Interviewer: The target is a SpoIIAA-like protein from Cytophagales: MLIYESDYSIFKYDEENSIFSHIFKPATEDLDAEKFKKEMLIYLEYFEKYKPKRALVNNQEMQFIIVPKLQNWHAQNIFPKCIELGVELAAIVISPDLFAHISMEQLMEEEKSGAVTVKYFEDVDEATKWLIS

The starting nanobody, numbered sequentially, is: QVQLQESGGGLVQAGGSLRLSCAASGSTDDIFFTGWYRQAPGKQRELLASILGVSFIKYADSVKDRFTISRDNAKNTVYLQINSLKPEDTAVYYCNSESYAGRRPVEDYWGQGTQVTVSS

Modelled complex:
Amino acid sequence: MLIYESDYSIFKYDEENSIFSHIFKPATEDLDAEKFKKEMLIYLEYFEKYKPKRALVNNQEMQFIIVPKLQNWHAQNIFPKCIELGVELAAIVISPDLFAHISMEQLMEEEKSGAVTVKYFEDVDEATKWLIS
Amino acid sequence: QVQLQESGGGLVQAGGSLRLSCAASGSTDDIFFTGWYRQAPGKQRELLASILGVSFIKYADSVKDRFTISRDNAKNTVYLQINSLKPEDTAVYYCNSESYAGRRPVEDYWGQGTQVTVSS
């Protein structure tokens, strides 16, 4: 179910499976640091509303490089709150852009508590199967 | 602005080792790529080793067994350990960093270079 769309993001929620999906759009090649923070704060508002147990992040069209300063910001301002809200699994569909993929991997590695199991996929259908398995 | 200062070059016998340093100063907030290059006279500049973000390292095939890149975040310094040196490794060695806005490279920073000379 589509719940939000911007120039940069699509959010979907599957209530039956408790899956919150964040789909990055091609316009992310022009995303800057302040717009990224804004998108993630909106993401958190929807995360608070739905309290999903499972997250899917689709980076297939994501081209934004999340520099280390933004990785640290996310680790301080977004990740802890998502964990408090009960997320247990995160499936990451990888970007074909190496830099974008590595930056997302480093962002996810900032989660140190082990509260969320993170797994990477090339294919959205495999990611979804893993989340509901 | 970022300034890069290389050091550690010099004259060394074949089979020897050097540790090159690249100290960064200024605002490094938007840096994602840092790399070591070399350029021998009459040749194109070649990428030897790189770090992406905090820890992802790549090496050129020609040097992957002999060169090691590392970072000391506290000193804002990137190192290139160059071992088992051959006369063919004689070149000016350059440190490079690139900043990004979105996916676009915005600024491209280079040090002055440090000479490595390997005698037979």
């Amino acid at each position: 179910m589509l719940i939000y769309e911007s120039d940069y993001s699509i959010f979907k929620y599957d209530e039956e499976n408790s899956i919150f999906s964040h789909i990055f759009k091609p316009a992310t090649e022009d995303l800057d640091a302040e717009k990224f923070k804004k998108e993630m704060l909106i993401y958190l508002e929807y995360f608070e509303k739905y309290k999903p147990k499972r997250a899917l992040v689709n980076n297939q069209e994501m081209q934004f490089i999340i520099v280390p300063k933004l990785q640290n910001w996310h680790a301080q301002n977004i990740f802890p709150k998502c964990i408090e809200l009960g997320v247990e699994l995160a499936a990451i569909v990888i970007s074909p852009d190496l830099f974008a993929h590595i930056s997302m991997e480093q962002l996810m590695e900032e989660e140190k508590s082990g509260a969320v199991t993170v797994k990477y996929f090339e294919d959205v259908d495999e990611a979804t199967k893993w989340l509901i398995s | 602005q970022v300034q890069l200062q290389e050091s550690g070059g010099g004259l060394v016998q074949a089979g020897g080792s050097l540790r090159l340093s690249c100290a960064a100063s200024g605002s490094t907030d938007d840096i994602f790529f840092t790399g070591w290059y070399r350029q021998a006279p009459g040749k194109q500049r070649e990428l030897l080793a790189s770090i992406l973000g905090v820890s992802f390292i790549k090496y050129a095939d020609s040097v992957k067994d002999r060169f090691t890149i590392s970072r000391d975040n506290a000193k804002n310094t990137v190192y290139l350990q160059i071992n088992s040196l051959k006369p063919e490794d004689t070149a000016v060695y350059y440190c490079n960093s690139e900043s990004y806005a979105g996916r676009r490279p915005v600024e491209d920073y280079w040090g002055q270079g440090t000479q490595v000379t390997v005698s037979s």

Designer: All structures and binding effects here are computer predictions, not measurements.

Interviewer: If the binder carried I31Q/G102N, would it bind more strongly?

Designer: No, predicted binding weakens sharply, and no reliable pose emerges. Binder I31 only grazes target P68, but G102 in CDR3 forms backbone hydrogen bonds with target L31 and I65. A side chain may obstruct that close approach, though either edit could be responsible.

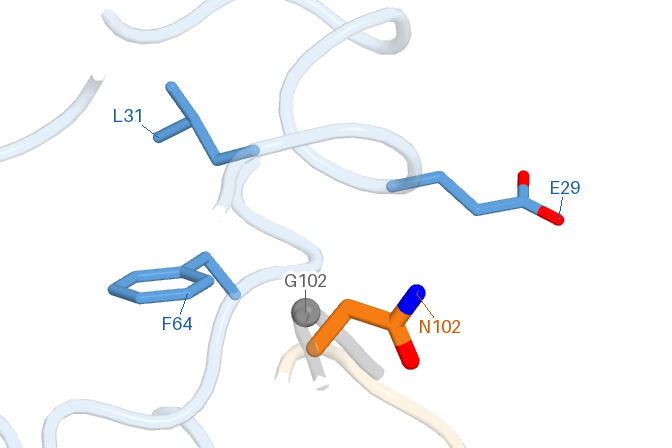
G102N near target E29, L31 and F64, with the old side chain gray, the new one orange and target residues blue. Dashes in these pictures mark polar contacts in a single prediction; the text counts only contacts that most of the models share.

Interviewer: F56M/Y100R: keep or toss?

Designer: Toss; modelled binding is far worse, with no dependable pose. Binder F56 in CDR2 rests on target I102, and Y100 in CDR3 on target I65 and F99. Both rings go at once, and arginine plausibly suits that greasy surface poorly.

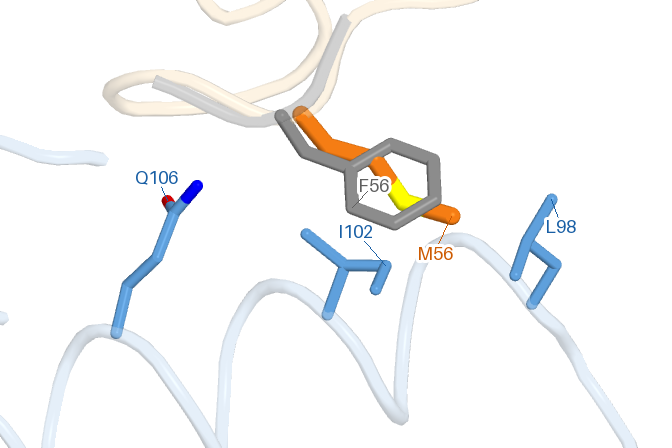
F56M, overlaid on the earlier pose, near target L98, I102 and Q106.

Interviewer: What happens with L52I/Y100Q?

Designer: Predicted binding gets much weaker, and the pose is uncertain. Binder L52 in CDR2 lies against target F99 and I102, with a backbone hydrogen bond to Q106. Isoleucine branches closer to the backbone and glutamine replaces a ring with a polar group; either might spoil the fit.

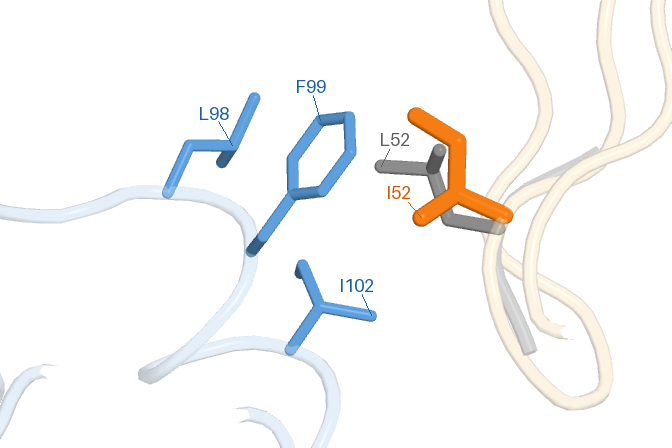
L52I, overlaid on the earlier pose, near target L98, F99 and I102.

Interviewer: Say we engineer in F32V/F56L. Gain, loss or no change?

Designer: A large predicted loss, without a convincing pose. Binder F32 in CDR1 spans target I65, V67, F99, I102 and S103. Valine is probably too small to cover them, but the ring against target I102 at binder position 56 disappears too.

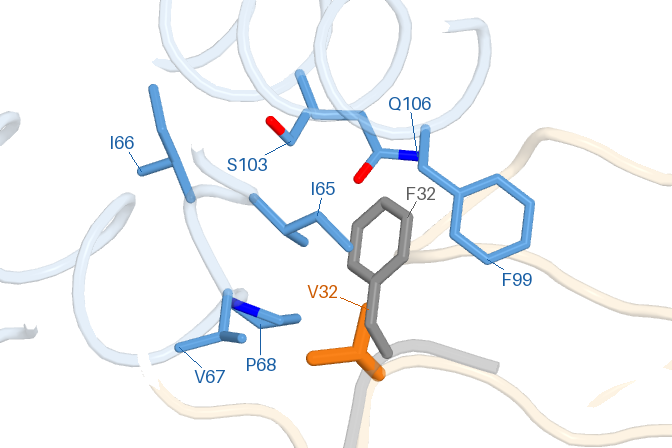
F32V, overlaid on the earlier pose, near target I65, V67, F99 and S103.

Interviewer: Would F56Y/R103N strengthen binding?

Designer: Yes, the prediction improves, making this the best design so far. Binder Y56 still contacts target I102. In CDR3, N103 gives up arginine's salt bridge to target D97 and its contacts with E29 and F99. It hydrogen-bonds to D97 and Q63 instead, pairs backbones with Q63 and stays against I65, while binder F32 loses target V67. The compact amide may fit this polar edge better, but neither edit can claim the gain alone.

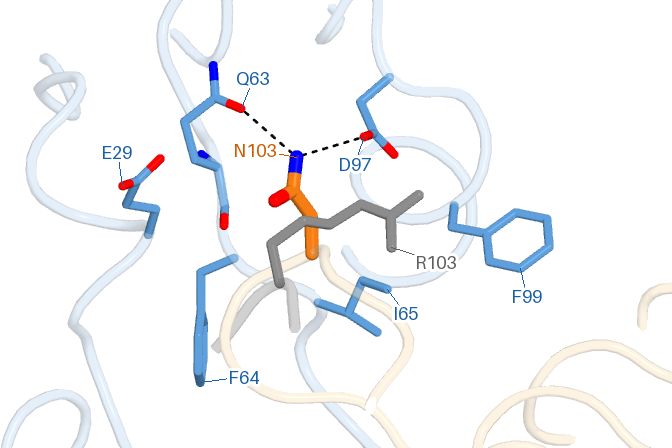
R103N near target E29, Q63, I65 and D97.

Interviewer: N103D on top of that: keep or toss?

Designer: Toss; computed binding worsens greatly. Aspartate is shaped like asparagine, but loses the hydrogen bonds to target Q63 and D97 and brings negative charge near E29 and D97. Repulsion is a likely cause, and binder F32 regaining target V67 doesn't compensate.

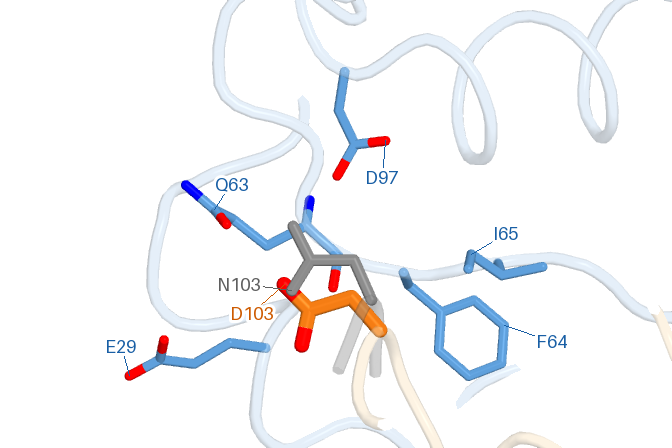
N103D near target E29, Q63 and D97.

Interviewer: What happens if we go with E98K?

Designer: Predicted binding improves, so it joins the best design so far. Neither side chain at this CDR3 position makes lasting contact with the target, so contacts don't explain the gain. An effect on loop shape or overall charge is only a guess.

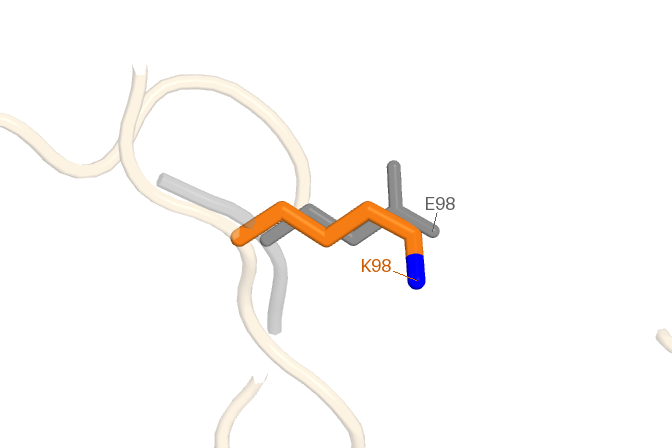
E98K, with no target residue close enough to show.

Interviewer: Say we add T28I/I31F. Gain or loss?

Designer: A predicted gain, and both carry forward. Binder position 28 stays off the target, and F31 only brushes target V67 and P68, as isoleucine does. Nearby, binder D29 trades its salt bridge with target K69 for a backbone hydrogen bond to it, contact with P68 and a hydrogen bond to N72. One or both edits may reposition CDR1.

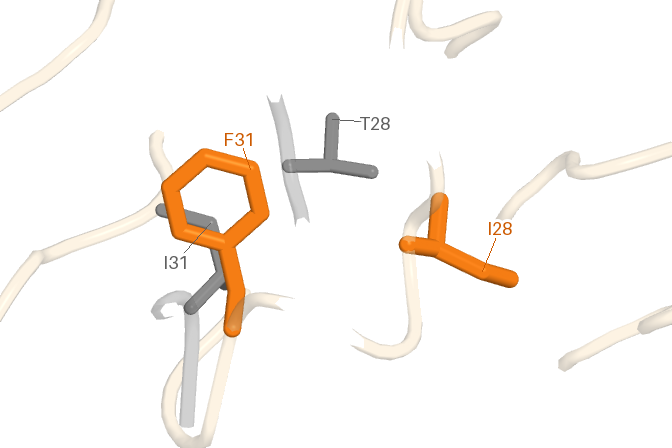
T28I and I31F, with no target residue close enough to show.

Interviewer: Would F32V/G102T make that design bind more strongly?

Designer: No, it is expected to bind far more weakly, and has no trustworthy pose. The binder loses the ring covering target I65, F99, I102 and S103, and gains a branched side chain where glycine meets the backbone of I65. Either could be damaging.

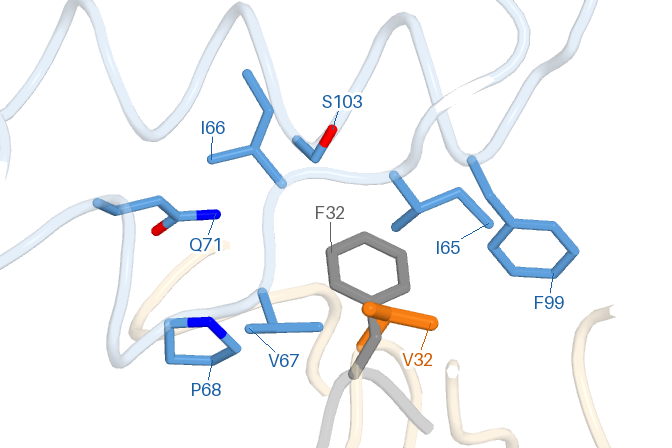
F32V near target I65, V67, F99 and S103.

Interviewer: D29K: keep or toss?

Designer: Toss; predicted binding falls steeply. Lysine merely skims target P68, losing aspartate's hydrogen bonds to K69 and N72. Binder D30 also loses a salt bridge to target K69, and binder S55 a hydrogen bond to target Q106. A positive charge beside K69 may push CDR1 away.

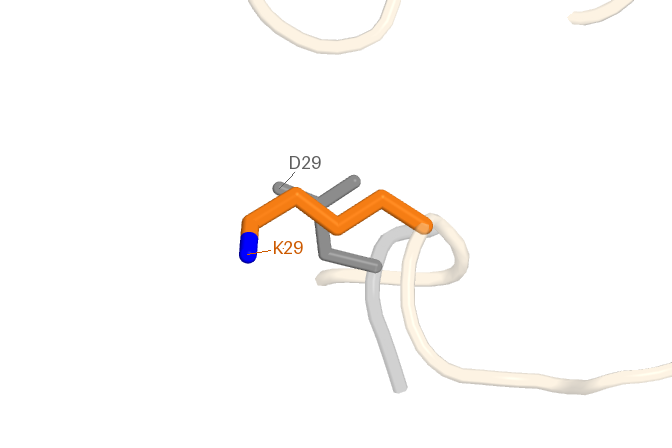
D29K, with the earlier binder overlaid on the new pose and no target residue close enough to show.

Interviewer: What does L52E do to binding?

Designer: It gets much weaker in the model. Glutamate keeps leucine's contact with target F99 and backbone bond to Q106, so those contacts don't explain it. Placing a charge against a hydrophobic ring is probably costly, and binder D29 and S55 lose their hydrogen bonds to target N72 and Q106.

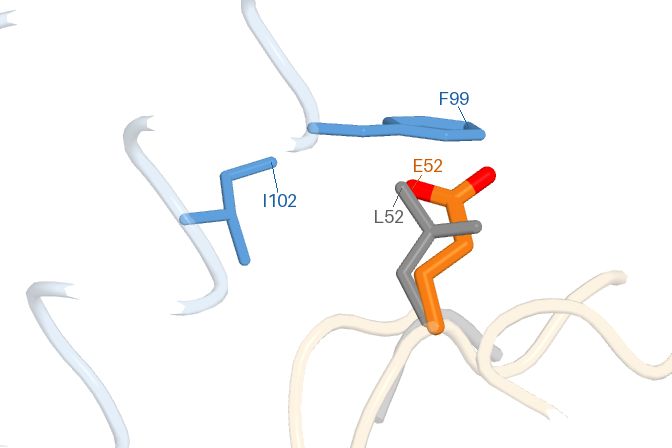
L52E near target F99 and I102.

Interviewer: Say we put in G102M. Gain or loss?

Designer: A large computed loss. Methionine hardly reaches target Q63, and glycine's backbone bond to I65 disappears. Binder N103 loses its backbone pairing with target Q63, and the bonds to N72 and Q106 from binder D29 and S55 go too. This single edit suggests the loop needs glycine's small size or flexibility.

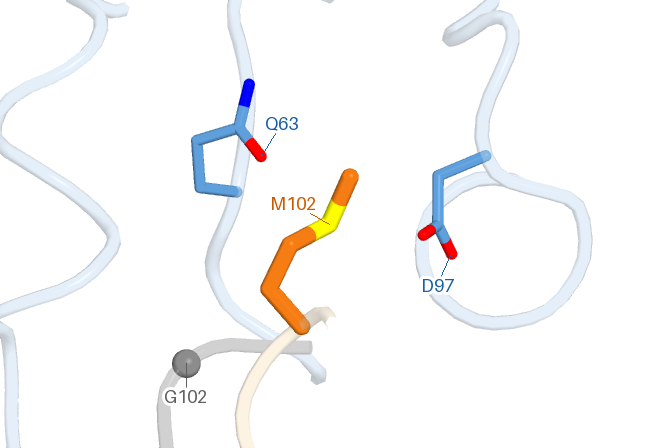
G102M near target Q63 and D97, with the earlier binder overlaid on the new pose.

Interviewer: With G102L, would binding get stronger?

Designer: No, it is predicted to weaken greatly, leaving no credible pose. As with methionine, bulk probably keeps the binder's backbone from reaching target I65.

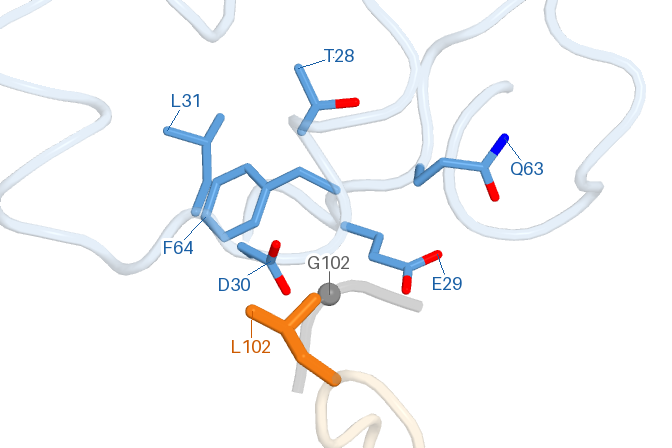
G102L near target E29, L31, Q63 and F64.

Interviewer: L52I/G53E: keep or toss?

Designer: Toss; expected binding is far worse, and the pose is unresolved. Binder L52 contacts target F99, while G53 lightly touches P68 and Q106. Glutamate may crowd the target helix carrying Q106, although isoleucine could also be at fault.

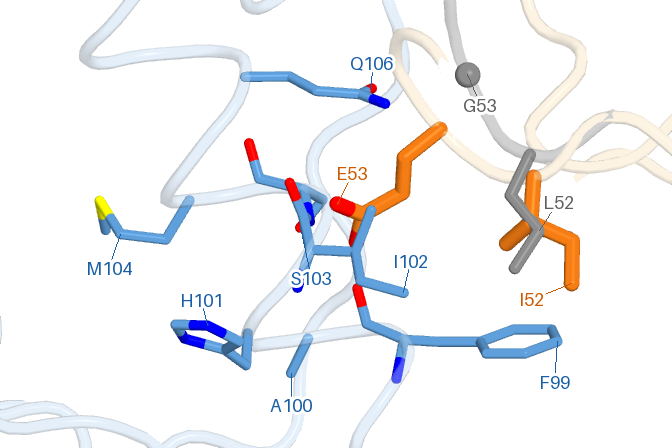
L52I and G53E, overlaid on the earlier pose, near target F99, I102, S103 and Q106.

Interviewer: What happens with S55T?

Designer: Predicted binding gets weaker. Serine in CDR2 hydrogen-bonds to target Q106, whereas threonine scarcely contacts it, and binder D29 loses its bond to target N72. The extra methyl may turn the hydroxyl away.

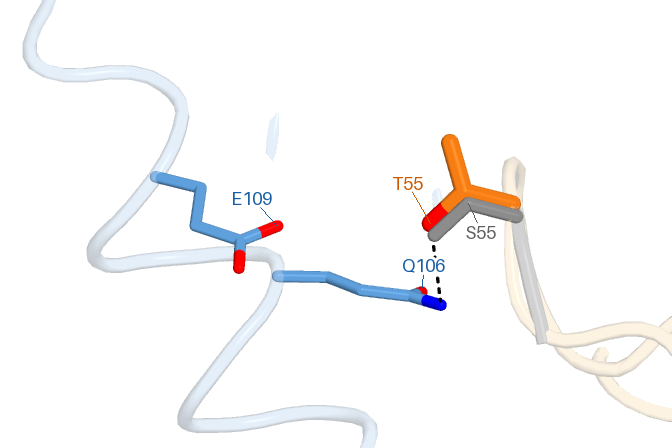
S55T near target Q106 and E109.

Interviewer: Say we engineer in Y56I/Y100L. Gain or loss?

Designer: A large predicted loss, with no settled pose. The binder's rings against target I102, I65 and F99 become aliphatic side chains. Hydrophobicity alone seems insufficient in at least one of these positions.

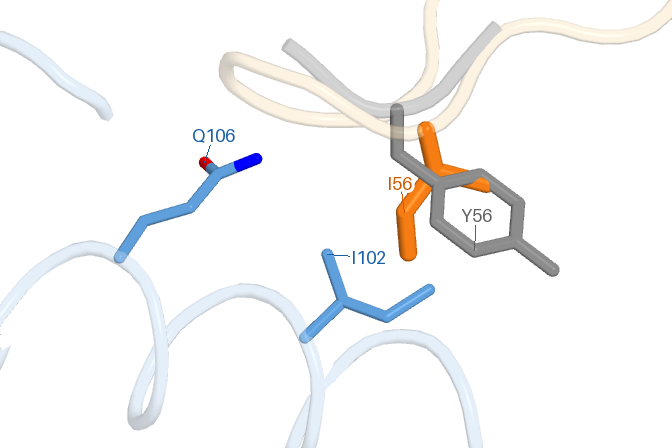
Y56I, overlaid on the earlier pose, near target I102 and Q106.

Interviewer: Which design is best overall?

Designer: The one carrying T28I/I31F/F56Y/E98K/R103N. Its modelled interface is confident, and it is predicted to bind far better than the start: QVQLQESGGGLVQAGGSLRLSCAASGSIDDFFFTGWYRQAPGKQRELLASILGVSYIKYADSVKDRFTISRDNAKNTVYLQINSLKPEDTAVYYCNSKSYAGNRPVEDYWGQGTQVTVSS

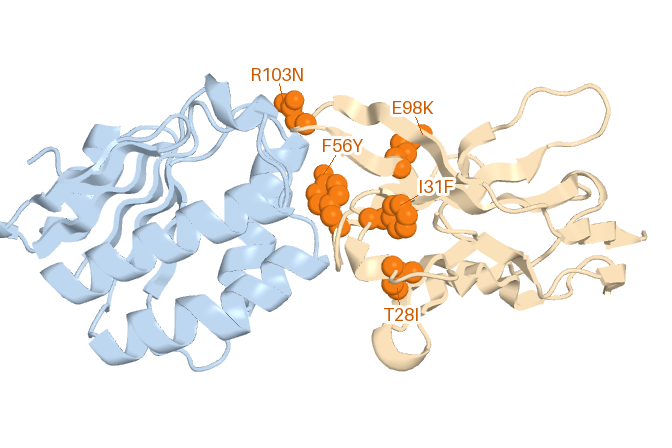
The final complex, with the target pale blue, the binder pale orange and changed side chains as orange spheres.

Interviewer: What does this target want from a binder?

Designer: The predictions favor covering its hydrophobic patch of I65, F99 and I102 with aromatic rings at binder positions 32, 56 and 100, plus leucine at 52. The case for each ring is tentative, since none is changed alone.

Around that patch, they favor binder G102 for backbone pairing with target I65, a neutral amide at 103 for target Q63 and D97, serine at 55 for target Q106, and aspartates at 29 and 30 near target K69. Binder K98 and the I28/F31 pair also help, apparently indirectly.

They disfavor bulk at binder position 102, negative charge at 52 or 103, positive charge at 29, and even an extra methyl at 55.